The target was a bacterial DUF4375 domain-containing protein, or possibly one domain of it.

Target sequence: MFSTILKKKLSNNQVANVFINAIFDSVDSGWKEIALLINEDPAFIESPNLSEEDSGLFGLIIIVGNLSFLESTFDNHQVVNIERIIFQKLSKIYGVTESQFQDLIREYQSFIKRVNRPSKNMVYGMSKAVFHKYNLNDFQDEYFKRLQNPNPLFLKRMDEVMKFYIWNWDAFLKKYKINS

Starting antibody Fv, numbered sequentially along each chain: VH: DVQLQESGPSLVKPSQTLSLTCSVTGDVDTNAMYSWIRKFPGNRLEYMGYVFVNGQSNYNPSLKSRISITRDTSKNQYYLDLNSVTTEDTATYYCANDLVDYWGQGTLVTVSA VL: DIVLTQSPATLSVTPGNSVSLSCRASQSVKQFLHWYQQKSHESPRLLIKFRKFLVSGIPSRFSGSGSGTDFTLSINSVETEDFGMYFCQQEYGFPFTFGGGTKLEIK

The two are predicted to dock like this:
């Protein structure tokens, strides 16, 4: 059997561009609404009052989360090649050395893993990371504030919206093939 | 995807305890929660309460001391107990996953002498 | 409890036309309002989360708007499969509450 439709081939550099552009577009277009949902969440007795300019920490969390899904989608050889290019491009965007950017990403990866224990659900870990990185504990009622743990309803609401920021690699790979 | 199935008696006498089971299959999130909702004759929906996989729960104050929502995570089952029922508790009972994202099929429970 | 009032109670429409369903809250629920569809002999189905986030798999002819106390579900070019009951639900204040529903039926 032959197919009249061939998958368009993309280089590792093109995949890295798609990854970065999709994430930055999603964060840029969506952060205002995410900040509003956080600021108005009923778990908080006082609004965190995040501004439209506070997307930086959220953006890094989204990058780390999507790197994890990239790593679960591709084999080790492909991951190494694509991630190297991603780190090169992102370090330039952030105005730092590649080594400094890698350290920042590893710091976020380690943090997410730690707050997520014993869970291995990356979306849940990302939601916890938002809670901690934005110091949202300070705004909870006294019960949760004392525990230094997020209100579980807040986490559930964050999980629900966080899913919109996960790149769909399965759908991507149905349309494209990657040259190594 | 998550699938939910309610089971239990379809007829309960007044003053007895209504006991229902929600059996869950499919992918379960570590931050999952399960709710019980009932639909009265006339299409009025009432949120009864929830339990998280980790055991944290909350109940509608209108049901207060009559309701208990519990779980057995090894069986992936979630339970509703409603004590001291009256004919006003006649309804279709649903379990639902998360913040009411996915609903079971529902089970009609009639409370009648 | 936060009361959600849906209007109209029944809405008759010819397929192909567009409709809007209203949900009003007795006090502000901010962004925390959801929309469900329930067809005859089926379980409720989530359509829209947090007033305007269209759930994966729901047709793009559905949309949501509003905030605070006034919310709208819009269906652009109603199809025959869309007839049934529609409920709004708030998750801002516990206990969570549902509206009384709007029945969408063929004209």
């Amino acid at each position: 059997m032959f197919s009249t439709i061939l998958k368009k081939k993309l280089s590792n550099n093109q995949v890295a561009n798609v990854f970065i552009n999709a994430i930055f577009d999603s964060v840029d277009s969506g952060w205002k609404e995410i900040a509003l949902l956080i600021n108005e969440d009923p778990a908080f007795i006082e609004s965190p009052n995040l501004s439209e300019e506070d997307s930086g920490l959220f953006g890094l969390i989204i990058i780390v989360g999507n790197l994890s899904f990239l790593e679960s989608t591709f084999d080790n050889h492909q991951v190494v090649n694509i991630e190297r290019i991603i780190f090169q491009k992102l370090s330039k965007i952030y105005g730092v050395t590649e080594s400094q950017f890698q350290d920042l990403i590893r710091e976020y990866q380690s943090f997410i893993k730690r707050v997520n224990r014993p869970s291995k659900n990356m979306v849940y870990g990302m939601s916890k990371a938002v809670f901690h990185k934005y110091n949202l504990n300070d705004f909870q009622d006294e019960y949760f504030k004392r525990l230094q743990n997020p209100n579980p309803l807040f986490l559930k609401r964050m999980d629900e919206v966080m899913k919109f920021y996960i790149w769909n690699w399965d759908a991507f790979l149905k349309k494209y093939k990657i040259n190594s | 995807d998550v699938q939910l199935q309610e089971s239990g008696p379809s007829l309960v006498k007044p003053s007895q305890t209504l006991s229902l089971t929600c059996s869950v299959t499919g992918d379960v999130d570590t931050n999952a929660m399960y709710s019980w909702i009932r639909k009265f004759p006339g299409n009025r929906l009432e949120y009864m309460g929830y339990v998280f996989v980790n055991g944290q729960s909350n109940y509608n104050p209108s049901l207060k001391s009559r309701i208990s929502i519990t779980r057995d995570t090894s069986k992936n089952q979630y339970y509703l107990d409603l004590n001291s029922v009256t004919t006003e508790d006649t309804a279709t009972y649903y379990c639902a996953n998360d913040l009411v994202d996915y609903w079971g099929q529902g089970t009609l429970v009639t409370v009648s002498a | 409890d936060i009361v959600l009032t849906q209007s109209p109670a029944t809405l008759s429409v010819t397929p192909g036309n567009s409709v809007s369903l209203s949900c009003r809250a007795s006090q502000s629920v901010k962004q925390f309002l959801h929309w469900y569809q329930q067809k005859s002999h089926e379980s409720p189905r989530l359509l829209i989360k947090f007033r305007k986030f269209l759930v994966s798999g729901i047709p793009s002819r559905f949309s949501g708007s509003g905030s605070g106390t006034d919310f709208t579900l819009s269906i652009n070019s109603v199809e025959t499969e869309d007839f049934g009951m529609y409920f709004c639900q708030q998750e801002y204040g516990f206990p969570f509450t549902f509206g009384g529903g709007t029945k969408l039926e063929i004209k």

All structures and binding effects described here were computed rather than measured.

The heavy-chain p.Asp101Glu/light-chain p.Val55Glu variant was predicted to bind more avidly than the starting design. In CDR-H3, the longer glutamate formed a new salt bridge with target Lys163 while remaining near the like-charged target Glu160. Light-chain Glu55, in CDR-L2, also lay near that acid, where valine had made no steady contact. The new bridge plausibly outweighed the repulsion, and the pair became the running best.

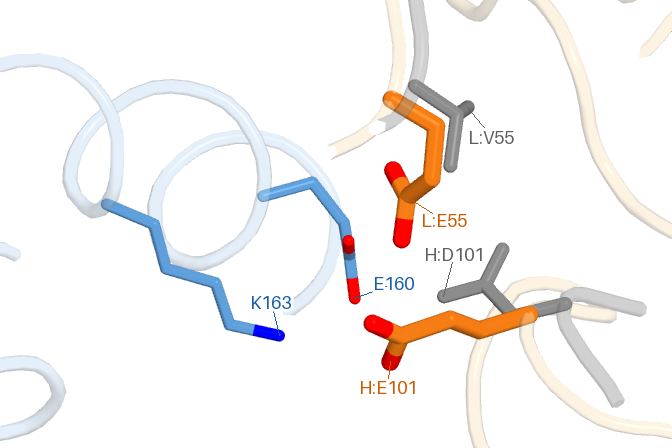
Heavy-chain p.Asp101Glu and light-chain p.Val55Glu beside target Glu160 and Lys163, with old side chains gray, new ones orange and target residues blue. Throughout, dashed lines are the polar contacts of just the one model drawn; the text follows the consensus of the predictions, so the two can differ.

Predicted affinity after heavy-chain p.Val100Leu/light-chain p.Gln31Ser was essentially unchanged. Neither heavy-chain residue touched the target steadily. In CDR-L1, serine lost the glutamine's packing against target Leu36 and Leu37 but hydrogen-bonded to target Glu40, partly through the backbone, which may have compensated. Neither substitution was kept.

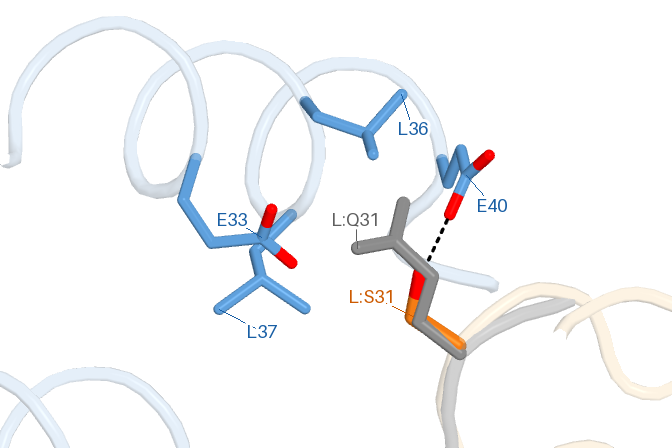
Light-chain p.Gln31Ser with target Glu33, Leu36, Leu37 and Glu40.

With heavy-chain p.Asp29Val/p.Thr30Phe, the running best was only matched as a predicted binder, and it stayed in place. In CDR-H1, valine gave up the aspartate's hydrogen bonds to target Ser119 and Asn121. Phenylalanine rested against target Pro118, Ser119 and Tyr124, a patch threonine had only grazed. Polar bonds seemed to have been traded evenly for packing.

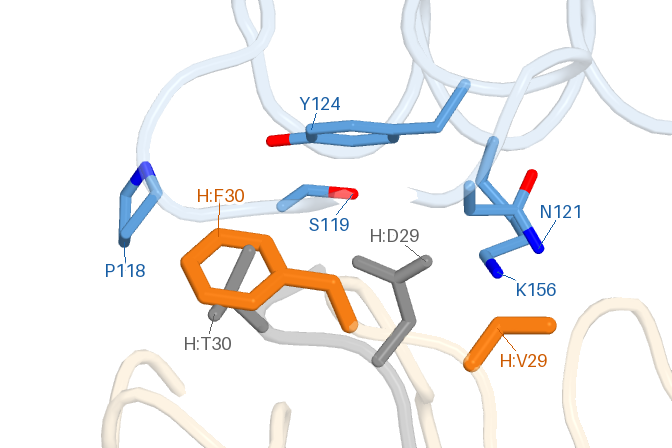
Heavy-chain p.Asp29Val/p.Thr30Phe with target Pro118, Ser119, Asn121 and Tyr124.

For heavy-chain p.Asn31Glu/p.Phe52Val, the prediction was much weaker binding, and the pair was dropped. Glutamate in CDR-H1 hydrogen-bonded to target Tyr124 but lost the asparagine's bonds to target Lys156 and Asp159. In CDR-H2, phenylalanine had covered target Pro152, Leu153 and Lys156, whereas the smaller valine reached only the proline. Either loss could have been costly.

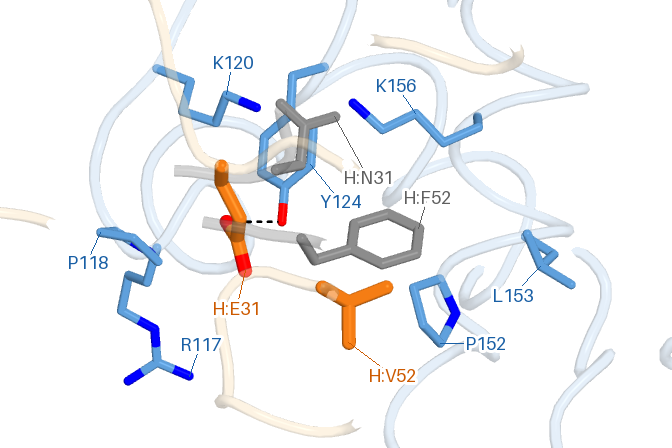
Heavy-chain p.Asn31Glu/p.Phe52Val with target Tyr124, Pro152, Leu153 and Lys156.

Modelling of light-chain p.Gln31Arg/p.Leu54Val indicated improved binding. Where glutamine had offered a neutral hydrogen bond to target Glu40, arginine formed salt bridges with both Glu33 and Glu40 on the same target helix, and still lay against its Leu36. Light-chain position 54 only brushed target Phe164 before and after, making charge pairing the likelier explanation. Both substitutions entered the running best.

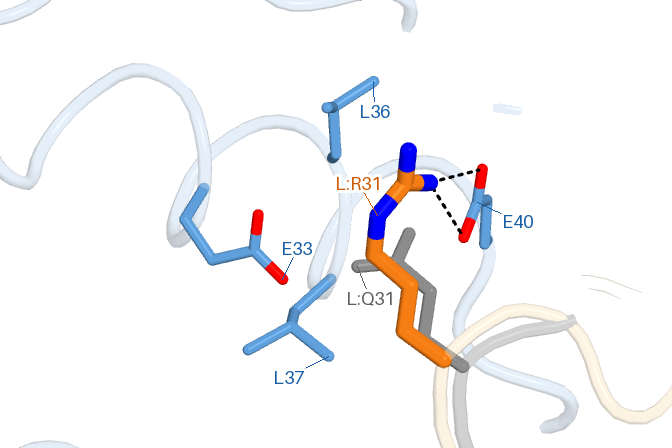
Light-chain p.Gln31Arg with target Glu33, Leu36, Leu37 and Glu40.

The heavy-chain p.Leu99Lys/light-chain p.Glu91Leu variant was expected to bind far less avidly than the running best. The CDR-H3 leucine had packed against target Lys156, Arg157 and Glu160; lysine instead met target Tyr124 and paired with target Asp159 and Glu160. In CDR-L3, leucine replaced the salt bridge to target Arg157 with only a backbone hydrogen bond, and heavy-chain Met33 also left target Leu153. The new ion pairs apparently could not repay these losses, and the variant was discarded.

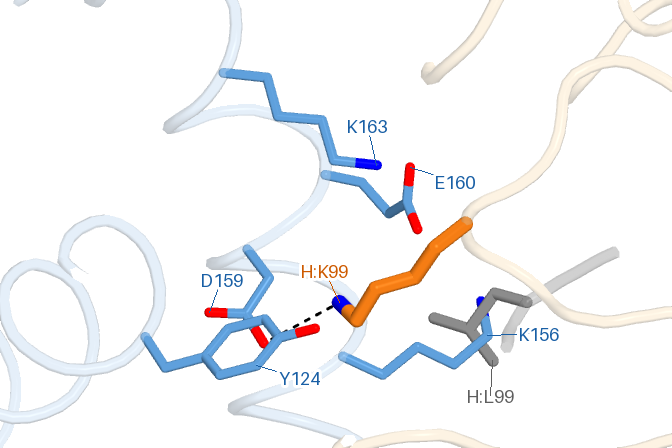
Heavy-chain p.Leu99Lys with target Tyr124, Lys156, Asp159 and Glu160, the old binder laid onto the new pose.

Computed affinity after light-chain p.Lys52Leu/p.Glu91Asp improved. In CDR-L2, leucine still lay against target Glu33 but surrendered the salt bridge. The shorter acid in CDR-L3 kept its bridge to target Arg157 and added a backbone hydrogen bond. Light-chain Phe53 and Phe96 gained packing on target Val161 and Leu153, respectively, suggesting a snugger fit that neither substitution could claim alone. This became the running best.

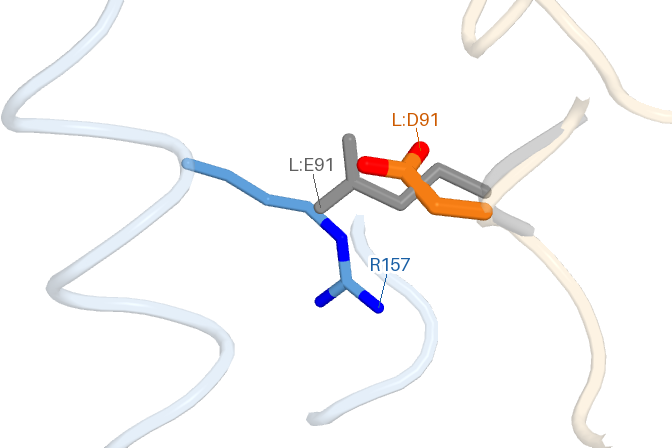
Light-chain p.Glu91Asp with target Arg157.

Against light-chain p.Arg51Ser/p.Glu55Asp, the running best remained the better predicted binder. Serine lost the arginine's salt bridge to target Glu33. Light-chain Glu55 had by then acquired a bridge to target Lys163, but the shorter aspartate merely skimmed target Phe164. Removing ion pairs at both ends of this CDR-L2 stretch probably explained the decline.

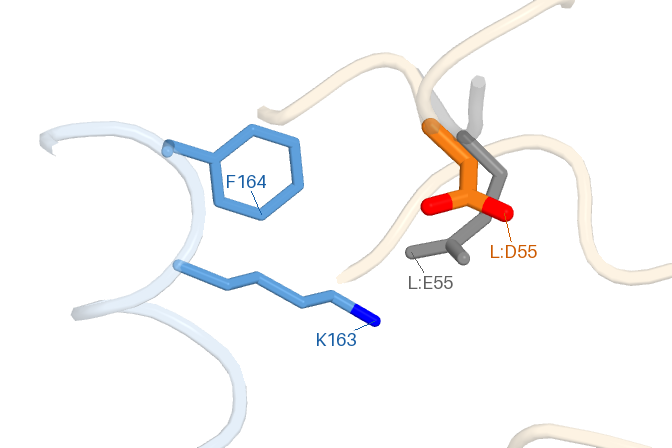
Light-chain p.Glu55Asp with target Lys163 and Phe164.

The forecast for light-chain p.Phe32Lys/p.Phe50Leu was much poorer binding, and neither substitution was retained. The CDR-L1 ring had spanned target Leu37, Glu40, Asp41, Pro42 and Arg157; lysine covered less, although it bridged to target Asp41 and bonded to the backbone of target Leu37. In CDR-L2, leucine held target Leu37 and Val161 but lost target Arg157 and Glu160. Broad aromatic faces appeared to suit this surface between helices better than the replacements did.

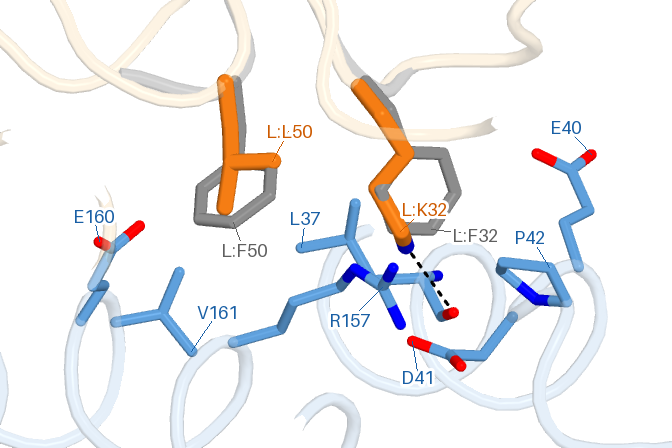
Light-chain p.Phe32Lys/p.Phe50Leu with target Leu37, Asp41, Pro42, Arg157, Glu160 and Val161.

Modelling of heavy-chain p.Leu99Val/light-chain p.Leu52Asp pointed to severely impaired binding, and the pair was set aside. The heavy-chain leucine had rested on target Lys156 and Arg157, and the light-chain leucine on target Glu33. The variant could not be placed reliably, so its contacts were unknown. Shorter reach from valine and repulsion between aspartate and target Glu33 were only conjectures.

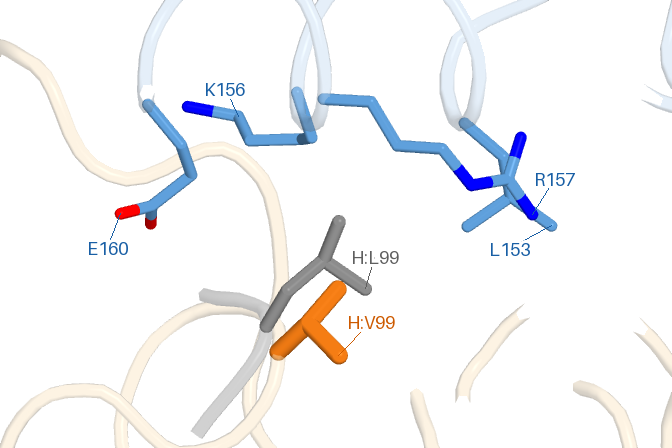
Heavy-chain p.Leu99Val with target Leu153, Lys156, Arg157 and Glu160, the variant laid onto the earlier design's pose.

The heavy-chain p.Thr30Ser/light-chain p.Lys30Arg variant was predicted to bind about as well as the running best, which stood. Serine only grazed target Ser119, where threonine had lacked steady contact. Arginine leaned on target Glu40 as lysine had, without a salt bridge. These conservative changes seemed to alter little.

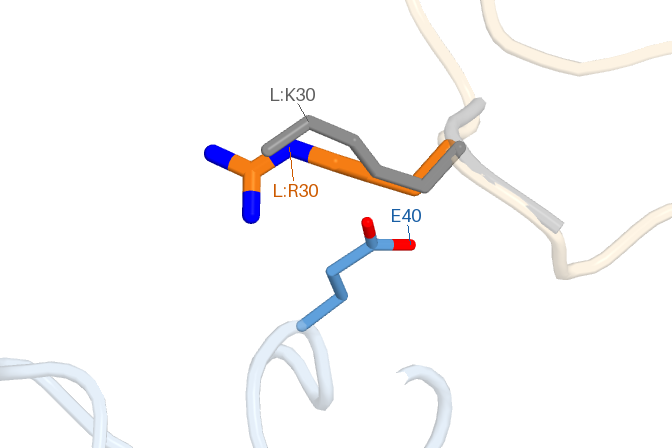
Light-chain p.Lys30Arg with target Glu40.

Expected affinity after heavy-chain p.Asn31Asp/light-chain p.Glu55Lys was about the same, and the pair was not adopted. Aspartate preserved the asparagine's contacts with target Tyr124 and Lys156 and added a salt bridge to target Lys128, while heavy-chain Asp29 gained backbone bonds to the nearby target loop. Lysine forfeited the bridge to target Lys163 but removed an acid from beside target Glu160. Gains and losses may have cancelled.

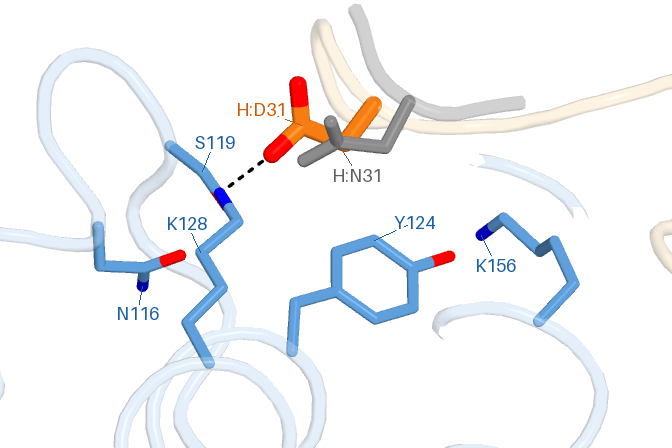
Heavy-chain p.Asn31Asp with target Tyr124, Lys128 and Lys156.

Faced with heavy-chain p.Leu99Pro/light-chain p.Lys30Arg, the running best stayed ahead in predicted binding. Proline lost the leucine's hold on target Lys156 and Arg157 and made no steady contact. The light-chain arginine again lay against target Glu40. Because it had been tolerated earlier with another partner, proline was the likelier cause.

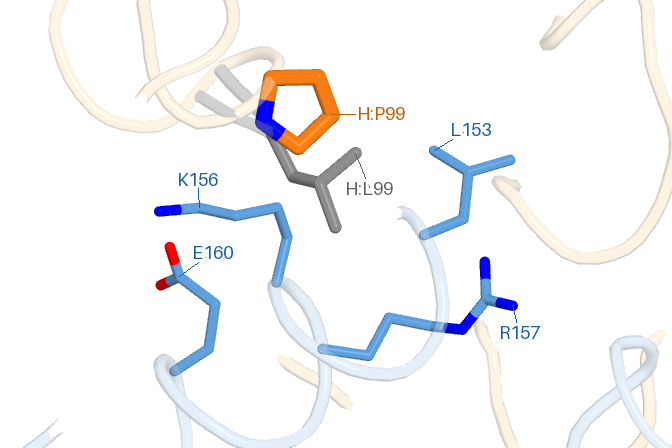
Heavy-chain p.Leu99Pro with target Leu153, Lys156, Arg157 and Glu160.

For light-chain p.Phe50Thr/p.Tyr92Thr, weaker binding was predicted, and the pair was dropped. The small CDR-L2 threonine kept target Leu37 but no longer reached target Arg157, Glu160 or Val161. In CDR-L3, threonine touched target Pro42 as tyrosine had. The contacts implicated the missing phenylalanine, although both rings had been removed together.

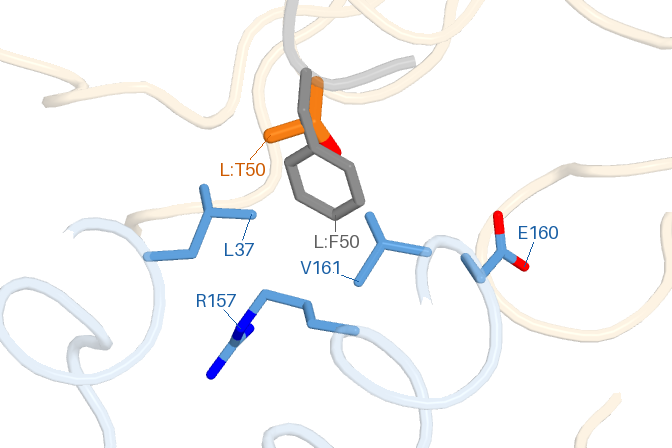
Light-chain p.Phe50Thr with target Leu37, Arg157, Glu160 and Val161.

Modelling of light-chain p.Arg31Lys/p.Tyr92Leu indicated impaired binding, so the running best stood. Lysine kept the salt bridge to target Glu40 but only packed against target Glu33, perhaps because its compact amino group could not span both acids as arginine's guanidinium had. Leucine preserved the contact with target Pro42, while light-chain Phe32 lost target Leu37.

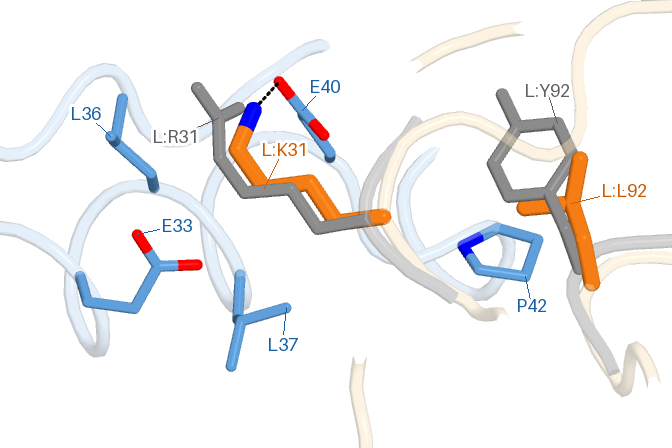
Light-chain p.Arg31Lys/p.Tyr92Leu with target Glu33, Leu36, Leu37, Glu40 and Pro42.

The overall best design carried heavy-chain p.Asp101Glu and light-chain p.Gln31Arg/p.Lys52Leu/p.Leu54Val/p.Val55Glu/p.Glu91Asp. It was predicted to bind far better than the starting design, with a confidently modelled interface.

Final sequence: VH: DVQLQESGPSLVKPSQTLSLTCSVTGDVDTNAMYSWIRKFPGNRLEYMGYVFVNGQSNYNPSLKSRISITRDTSKNQYYLDLNSVTTEDTATYYCANDLVEYWGQGTLVTVSA VL: DIVLTQSPATLSVTPGNSVSLSCRASQSVKRFLHWYQQKSHESPRLLIKFRLFVESGIPSRFSGSGSGTDFTLSINSVETEDFGMYFCQQDYGFPFTFGGGTKLEIK

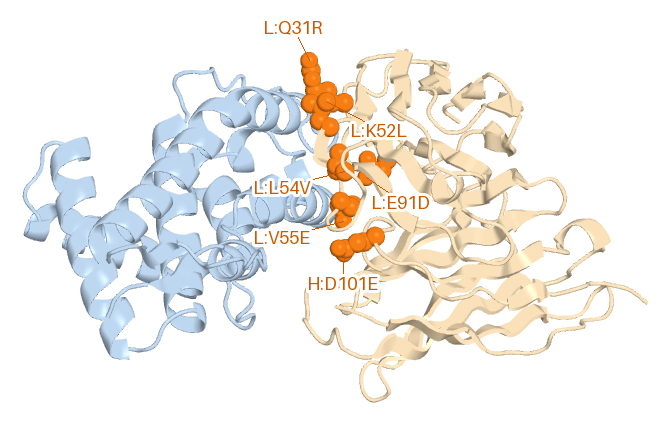
The whole final complex, with the target pale blue, the binder pale orange and side chains that differ from the start as orange spheres.

Although substitutions were tested only in pairs, the predictions favored a broad hydrophobic core. Light-chain Phe32 and Phe50 covered the surface between target Leu37 and Arg157, heavy-chain Phe52 covered target Pro152 and Leu153, and heavy-chain Leu99 rested along target Lys156 and Arg157. Light-chain Tyr92 sat on target Pro42, and both variants lacking it scored no gain, falling behind in predicted binding.

Around that core, the predictions favored matched charges of suitable reach: arginines at light-chain positions 31 and 51 for the acidic target helix bearing Glu33 and Glu40, aspartate at light-chain position 91 for target Arg157, and glutamate at heavy-chain position 101 for target Lys163. Light-chain Glu55 also met that lysine but appeared more negotiable, as did heavy-chain positions 29, 30 and 100. They disfavored shrinking the core aromatics, replacing heavy-chain Leu99, removing the acid facing target Arg157, and giving up broad packing for a new salt bridge.